The target is a PEP-CTERM protein-sorting domain-containing protein from Noviherbaspirillum. Its binding site combines a largely hydrophobic helix near the C-terminus with a neighboring patch of loops and strands.

Target sequence: MVINSISATNCFGTFDSGSSSLATMQTYVNNNSSNFFGGGWTGVVKDDAGGGSTEGNNIFNGIQFALSALGNNTFTLNLTDTNPSAPLNLPATFDLLGVLNGGNVDAAYFFDDILLDTSNNGSYTISFKNNGGQIPGLSHLDILVRDGRNTNVPEPGPLSLLAIGIMGFMWVRRRNQLNA

The starting design is a three-helix minibinder of 70 residues: MTPEERANRMRAYREHFRRRYEREGLPYDEEEFQLFMEELAKRAPGLSPQQVLQVISAFAAAVGEMLRRQ

Co-folded model of the target and the binder:
């Protein structure tokens, strides 16, 4: 799964949640938190793929989520700031769990601290097989979110080197500011 | 992009920096955030917003690690 050209940080699959409801998915992932990169997940939207039918449109931290599966293994995730007195809560970072369901089989895709704005585009590829041994079509897509606080994700090596270089420079700059 | 959109993105970066410092047990410092962003812009002006967040995460982890080794 990819959102805004960002590949999922990690994944867990396959599993059988025993349900197609957003509320039951939220309960399942939180009751199995060791498999789902920790707990504290809030189900915000679910879409029946290709049908345009949605469940949820839930508000999380004053942000309303809307999901539309567009076919061709793509989707849109639209966020609306619902606080008219402080309308500038976007862009914001989230931990995000995207759950693909097809043929009673689920796979979850984890995004660590993904930056989302008002309009976001995603894509997926189903590589798991149903109980009949076939790659299923998507039945539904669930989106769950939480505050980005609870994961240990290694950063890419080049970005880690950049961070270390900036840390070294800031140490020298502080010394030079004392001499100005 | 508009001055408002730029300010909103900067707020998101500031909030992420604050959270990652808190994870390391470090107090947030606005001057330190501004120095970091200034230097990042000089060294890597072409980073995507998501890559900026990743550098913030790596920086906070590096500062925390450095202080624990003292």
């Amino acid at each position: 799964m990819v959102i805004n050209s960002i590949s999922a940080t990690n994944c867990f699959g396959t599993f059988d949640s025993g349900s197609s409801s957003l509320a039951t998915m939220q309960t399942y992932v939180n009751n199995n938190s060791s498999n789902f990169f920790g707990g504290g997940w809030t189900g915000v939207v679910k879409d029946d793929a290709g049908g345009g039918s949605t469940e949820g449109n839930n508000i999380f931290n004053g942000i309303q989520f809307a999901l539309s599966a567009l076919g061709n293994n793509t989707f849109t995730l639209n966020l609306t700031d619902t606080n008219p007195s402080a309308p500038l809560n976007l862009p914001a970072t989230f931990d995000l769990l995207g759950v693909l369901n097809g043929g009673n089989v689920d796979a979850a895709y984890f995004f660590d601290d993904i930056l989302l704005d008002t309009s976001n585009n995603g894509s997926y590829t189903i590589s798991f097989k149903n109980n009949g041994g076939q790659i299923p079509g998507l039945s539904h897509l669930d989106i769950l979110v939480r505050d980005g606080r609870n994961t240990n994700v290694p950063e890419p090596g080049p970005l880690s080197l950049l961070a270390i270089g900036i840390m070294g420079f800031m140490w020298v700059r502080r010394r030079n500011q004392l001499n100005a | 992009m508009t001055p408002e959109e730029r300010a909103n993105r900067m707020r998101a970066y500031r909030e992420h920096f604050r959270r990652r410092y808190e994870r390391e047990g470090l107090p947030y410092d606005e001057e330190e955030f501004q120095l970091f962003m200034e230097e990042l812009a000089k060294r890597a002006p072409g980073l995507s917003p998501q890559q900026v967040l990743q550098v913030i995460s790596a920086f906070a982890a590096a500062v925390g690690e450095m202080l624990r080794r003292q």

Binder helix 1 lies against the target's loops around L88 and P91, while helices 2 and 3 meet the target helix from L159 to R174. All structures here are computed rather than measured, as is each verdict on binding. Every round edits the best binder so far, called the reference, and any residue numbered above 70 belongs to the target.

Round 1 tries R11H, E32Q and K42E. Binder R11 hydrogen-bonds to the backbone of L88, L90 and P91, E32 forms a salt bridge with R174, and K42 has no lasting contact. Predicted binding is about unchanged, so the reference stays. H11 rests against P87 and Q32 gives up the salt bridge, while binder E39 gains one with R173, which may compensate.

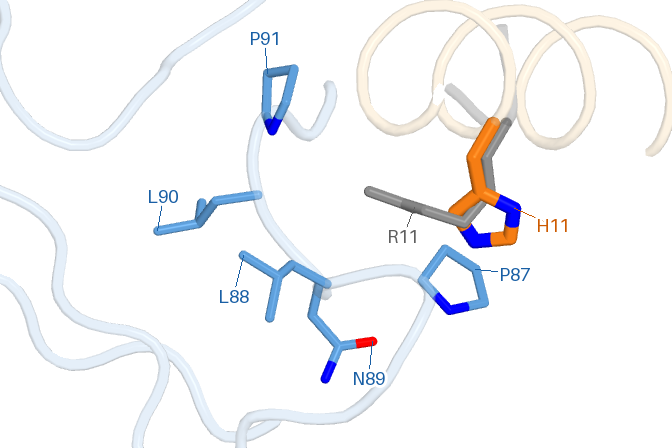
R11H near target P87, L88, L90 and P91, with the old side chain gray, the new one orange and target residues blue. Each close-up shows one of several predicted models, with close polar atoms joined by dashes; a bond that most other predictions lack is treated as absent in the text.

Round 2 brings in N8F, Q50F and V55Y. Binder N8 touches L88, Q50 hydrogen-bonds to the backbone of D113 and L115, and V55 sits against L159, L162 and A163. The predicted effect is neutral, and the edits are dropped. The binder shifts, placing F8 on target N4 and L115, F50 on T93, and Y55 on L159 and L162. New packing may offset the lost hydrogen bonds.

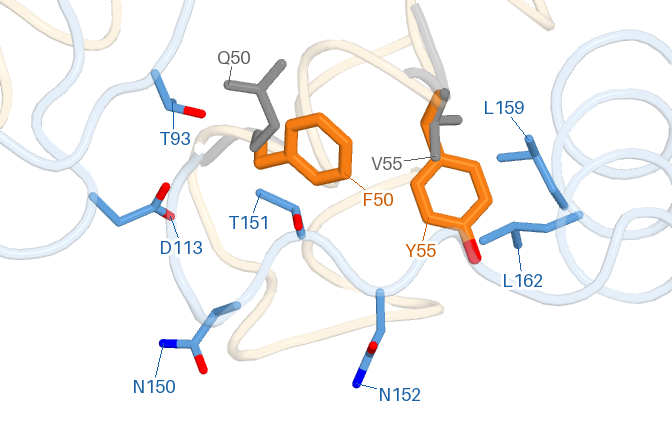
Q50F and V55Y near target T93, L159 and L162, with the old binder laid onto the new pose.

Round 3 combines N8Q, Q54D and V63T. In the reference, N8 meets L88, Q54 lies against E155 and L159, and V63 touches M167. Computed binding goes down sharply. All three new side chains make only glancing contact. Aspartate may be repelled by E155, and polar threonine probably suits methionine less well than valine does, though the effects cannot be separated.

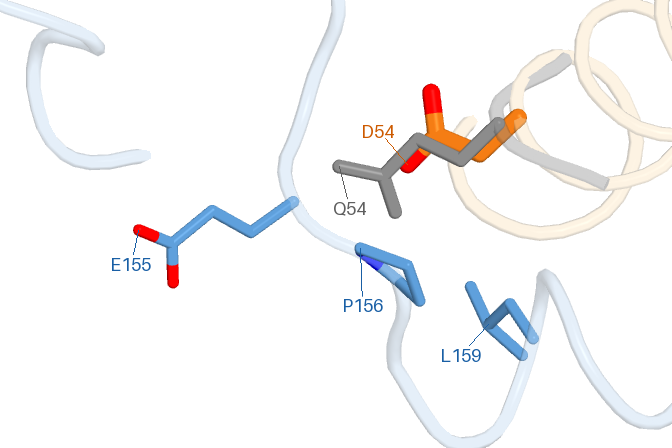
Q54D beside target E155, P156 and L159.

Round 4 makes R23L, E32A and M66F. Binder R23 hydrogen-bonds to the backbone of R149 and T151, E32 pairs with R174, and M66 contacts M167 and W171. This design is predicted to bind better and becomes the reference. In a shifted pose, L23 settles against A86 and L88, A32 grazes M170, and F66 keeps methionine's partners. Binder A12 also reaches L115. Helix 1 may profit from this more hydrophobic seating, but the credit belongs to the set.

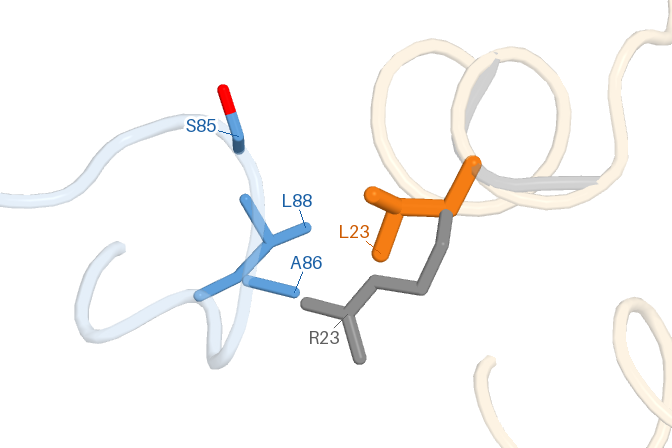
R23L near target S85, A86 and L88, with the old binder laid onto the new pose.

Round 5 tests R19Q, L40F and F59L. Binder R19 now touches L88, bonds to the L90 backbone and forms a salt bridge with D117. L40 contacts L162 and I166, and F59 spans A163, I166, M167 and M170. The predicted effect is strongly negative. The binder moves, Q19 ends up at R149, F40 loses L162 and L59 loses I166. Both the missing charge pair and the altered hydrophobic fit could contribute.

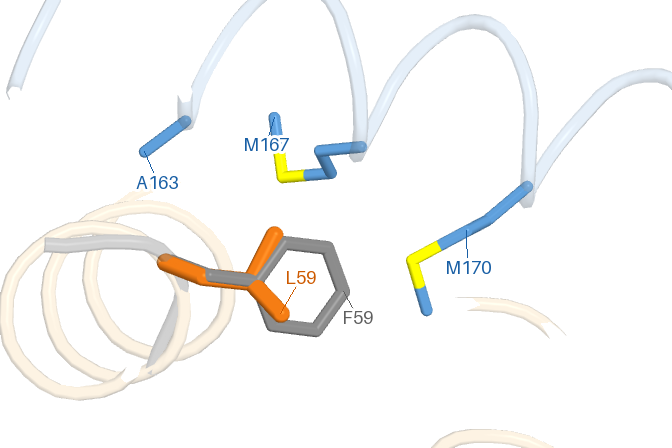
F59L near target A163, M167 and M170, with the old binder laid onto the new pose.

Round 6 introduces E5K, Q54N and F66Y. Binder E5 touches target I6, Q54 touches L159, and F66 lies on M167 and W171. Predicted binding is greatly reduced. K5 bonds to the D112 backbone, N54 still reaches L159, and Y66 keeps only W171. Losing M167 or shortening the side chain at 54 might matter, but the contacts identify no clear cause.

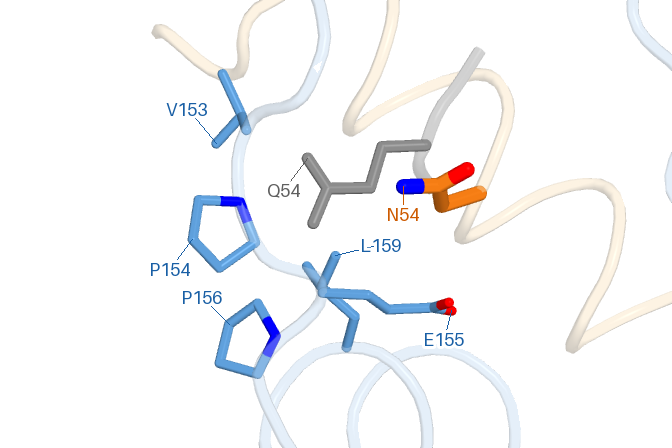
Q54N beside target V153, E155 and L159.

Round 7 pairs S48T with G64A. Binder S48, in a loop, brushes N150, and G64 in helix 3 has no persistent partner. The pair is predicted to be helpful and is carried forward. Neither position gains a contact, although binder N8 rearranges to hydrogen-bond with target N4 and the L115 backbone. Alanine favors helices more than glycine does, so a steadier binder is one possible explanation.

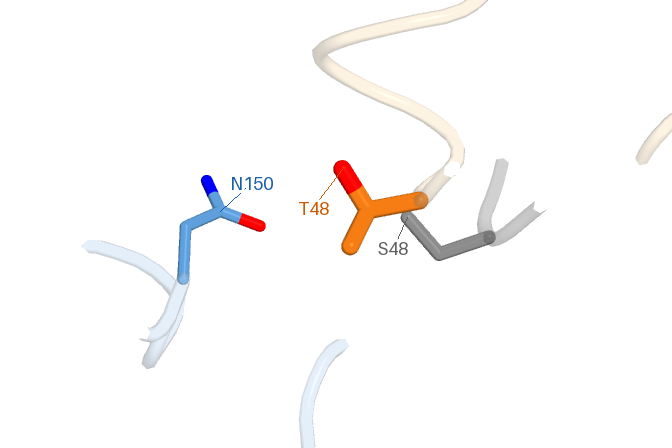
S48T next to target N150.

Round 8 applies H16S and R19N to helix 1, where H16 rests on P91 and R19 pairs with D117. The variant is predicted to bind much worse. S16 still touches P91, while N19 bonds to the L90 backbone. A short, neutral amide cannot replace the salt bridge, which plausibly accounts for part of the loss.

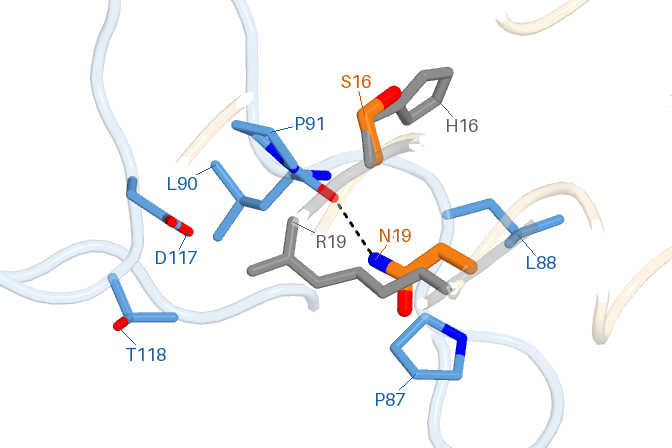
H16S and R19N near target L90, P91 and D117.

Round 9 tries R19A and Q54M, replacing binder residues that contact D117 and L159, respectively. Computed binding falls a long way. No reliable pose emerges, so there are no new contacts to read. Each position has now featured in three large losses, which suggests that both matter, though neither has been edited alone.

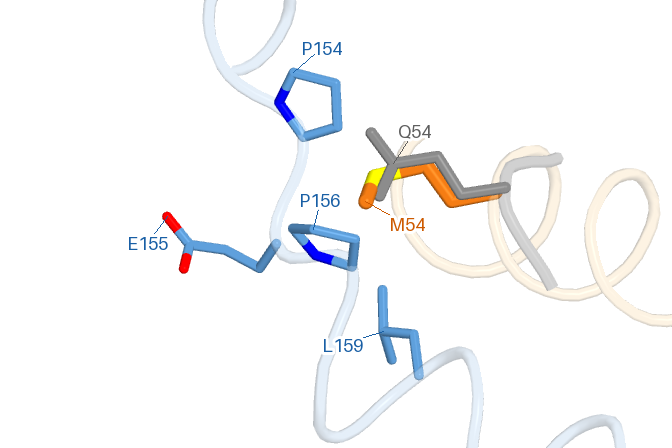
Q54M with target P154, E155, P156 and L159.

Round 10 makes the single edit A12N, at an alanine nestled against P91 and L115. It is predicted to be very harmful. The binder cannot be placed with confidence, but the reference suggests a reason: a larger, polar side chain probably fits poorly where a methyl group meets two nonpolar residues.

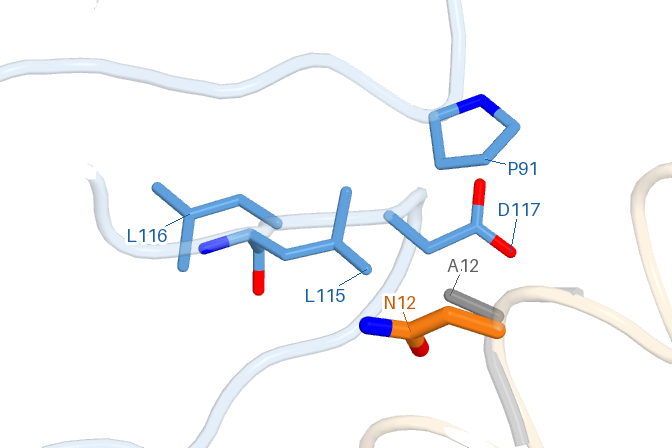
A12N near target P91 and L115, with the variant laid onto the earlier design's pose.

Round 11 combines A32S, L40Q and A44L. Binder A32 skims M170 and R174, L40 lies against L162 and I166, and A44 just reaches L162. Predicted binding is sharply reduced. S32 gains a hydrogen bond to R174 and L44 contacts L162, but Q40 retains only I166. As in round 5, replacing L40 accompanies a large loss, so leucine's shape and hydrophobicity may both count.

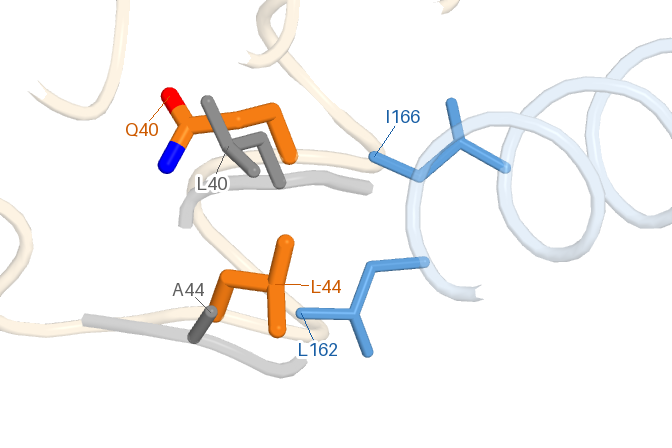
L40Q and A44L beside target L162 and I166.

Round 12 tests R9K and A32K. Binder R9 leans on L115, and A32 lightly touches M170 and R174. Computed binding goes down. K9 only grazes L115, and K32 only grazes M170. Weaker packing at position 9, or a positive charge near R174, could be responsible.

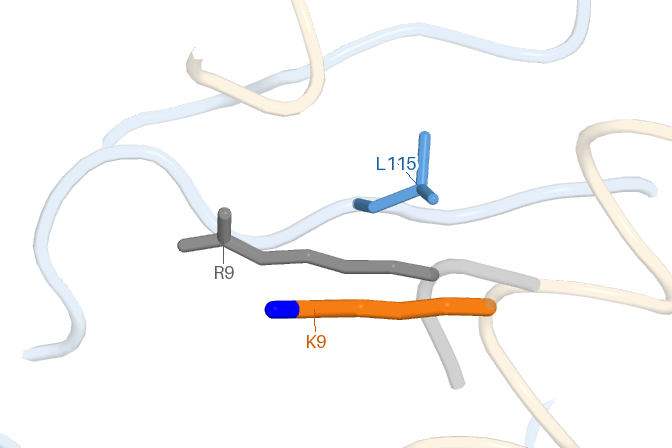
R9K beside target L115.

Round 13 makes F36Y, adding a hydroxyl to a helix 2 ring that contacts I166. The predicted effect is negative. Y36 touches both I166 and M170, while contacts near the start of binder helix 1 rearrange. Placing a hydroxyl among nonpolar side chains may cost more than the added contact returns.

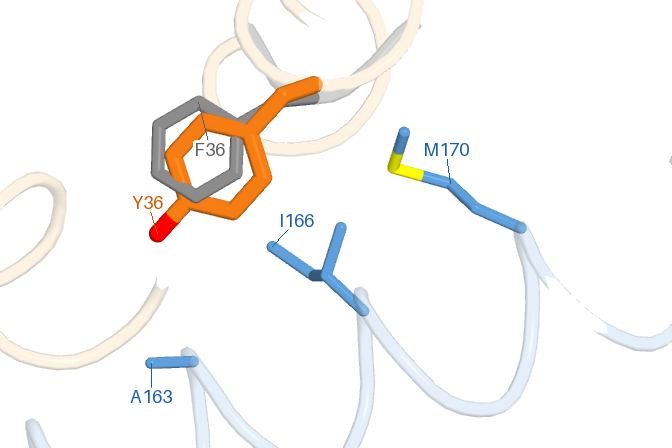
F36Y near target A163, I166 and M170.

Round 14 tries R20V, at a helix 1 arginine in faint contact with L88. Predicted binding is improved, and this becomes the reference. V20 touches L88 just as lightly, but binder L23 picks up contact with A86. Removing a long, charged neighbor may let that leucine settle against the loop.

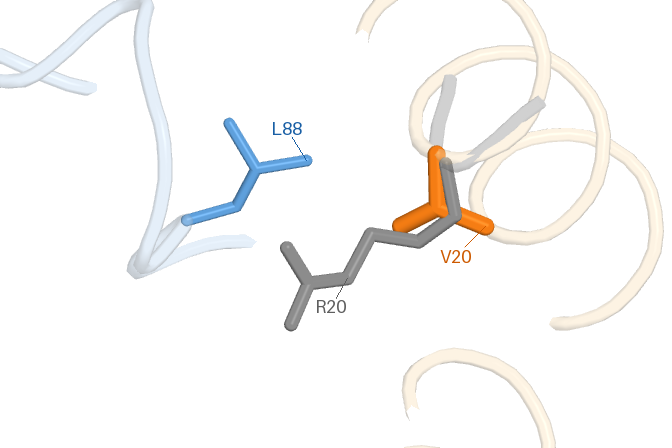
R20V beside target L88.

Round 15 pairs A32S with R43G. Binder A32 brushes M170, and R43 lies along L162 and I166. The edits are predicted to be harmless but bring no gain, so the reference stands. S32 remains peripheral and G43 has no stable contact. Binder A44 takes over from L40 against L162, perhaps cushioning the change.

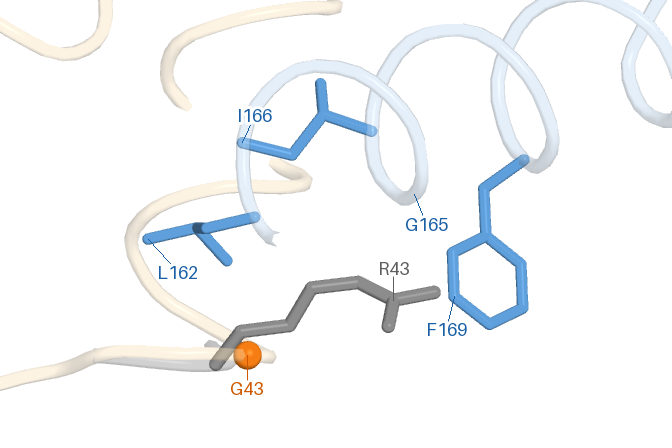
R43G near target L162, I166 and F169.

Round 16 introduces R43Q and F66K, where R43 contacts L162 and I166 and F66 contacts M167 and W171. Predicted binding is essentially unchanged, and neither edit is kept. Q43 only skims the target helix, while K66 retains both partners, probably through its hydrocarbon stem. An aromatic ring therefore seems optional at 66.

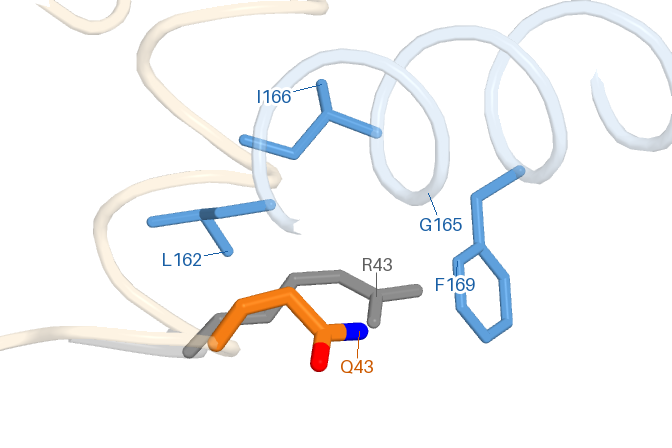
R43Q near target L162, I166 and F169.

The best design is the one from round 14, carrying R20V, R23L, E32A, S48T, G64A and M66F. It is predicted to bind far better than the start, and its interface is modelled with confidence.

Final sequence: MTPEERANRMRAYREHFRRVYELEGLPYDEEAFQLFMEELAKRAPGLTPQQVLQVISAFAAAVAEFLRRQ

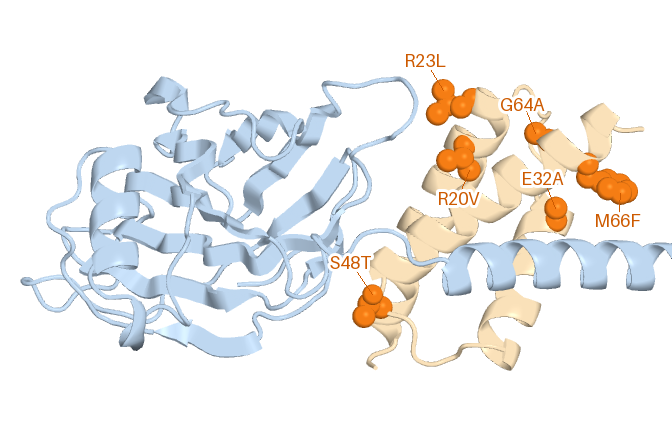
The final complex, with the target pale blue, the binder pale orange and side chains that differ from the start as orange spheres.

Against this target, the predictions favor a binder that covers the helix from L159 to W171 with nonpolar side chains. Binder F36, L40, V55, F59 and V63 form much of that surface. Phenylalanine is preferred to tyrosine at 36, and combined edits suggest keeping leucine at 40, phenylalanine at 59 and valine at 63. Glutamine appears best at 54, where in the final model it lies against E155 and L159 and bonds to the V153 backbone.

On the target's loops and strands, the predictions favor a small alanine at binder position 12 against P91 and L115, an arginine at 19 to pair with D117, and hydrophobic residues at 20 and 23 near A86 and L88. Positions 32, 43 and 66 are more forgiving. The changes to avoid are those that accompany predicted losses: a larger polar residue at 12, removal of the charge at 19, replacement of Q54, and polar groups at 36, 40 or 63, which face the target's hydrophobic helix.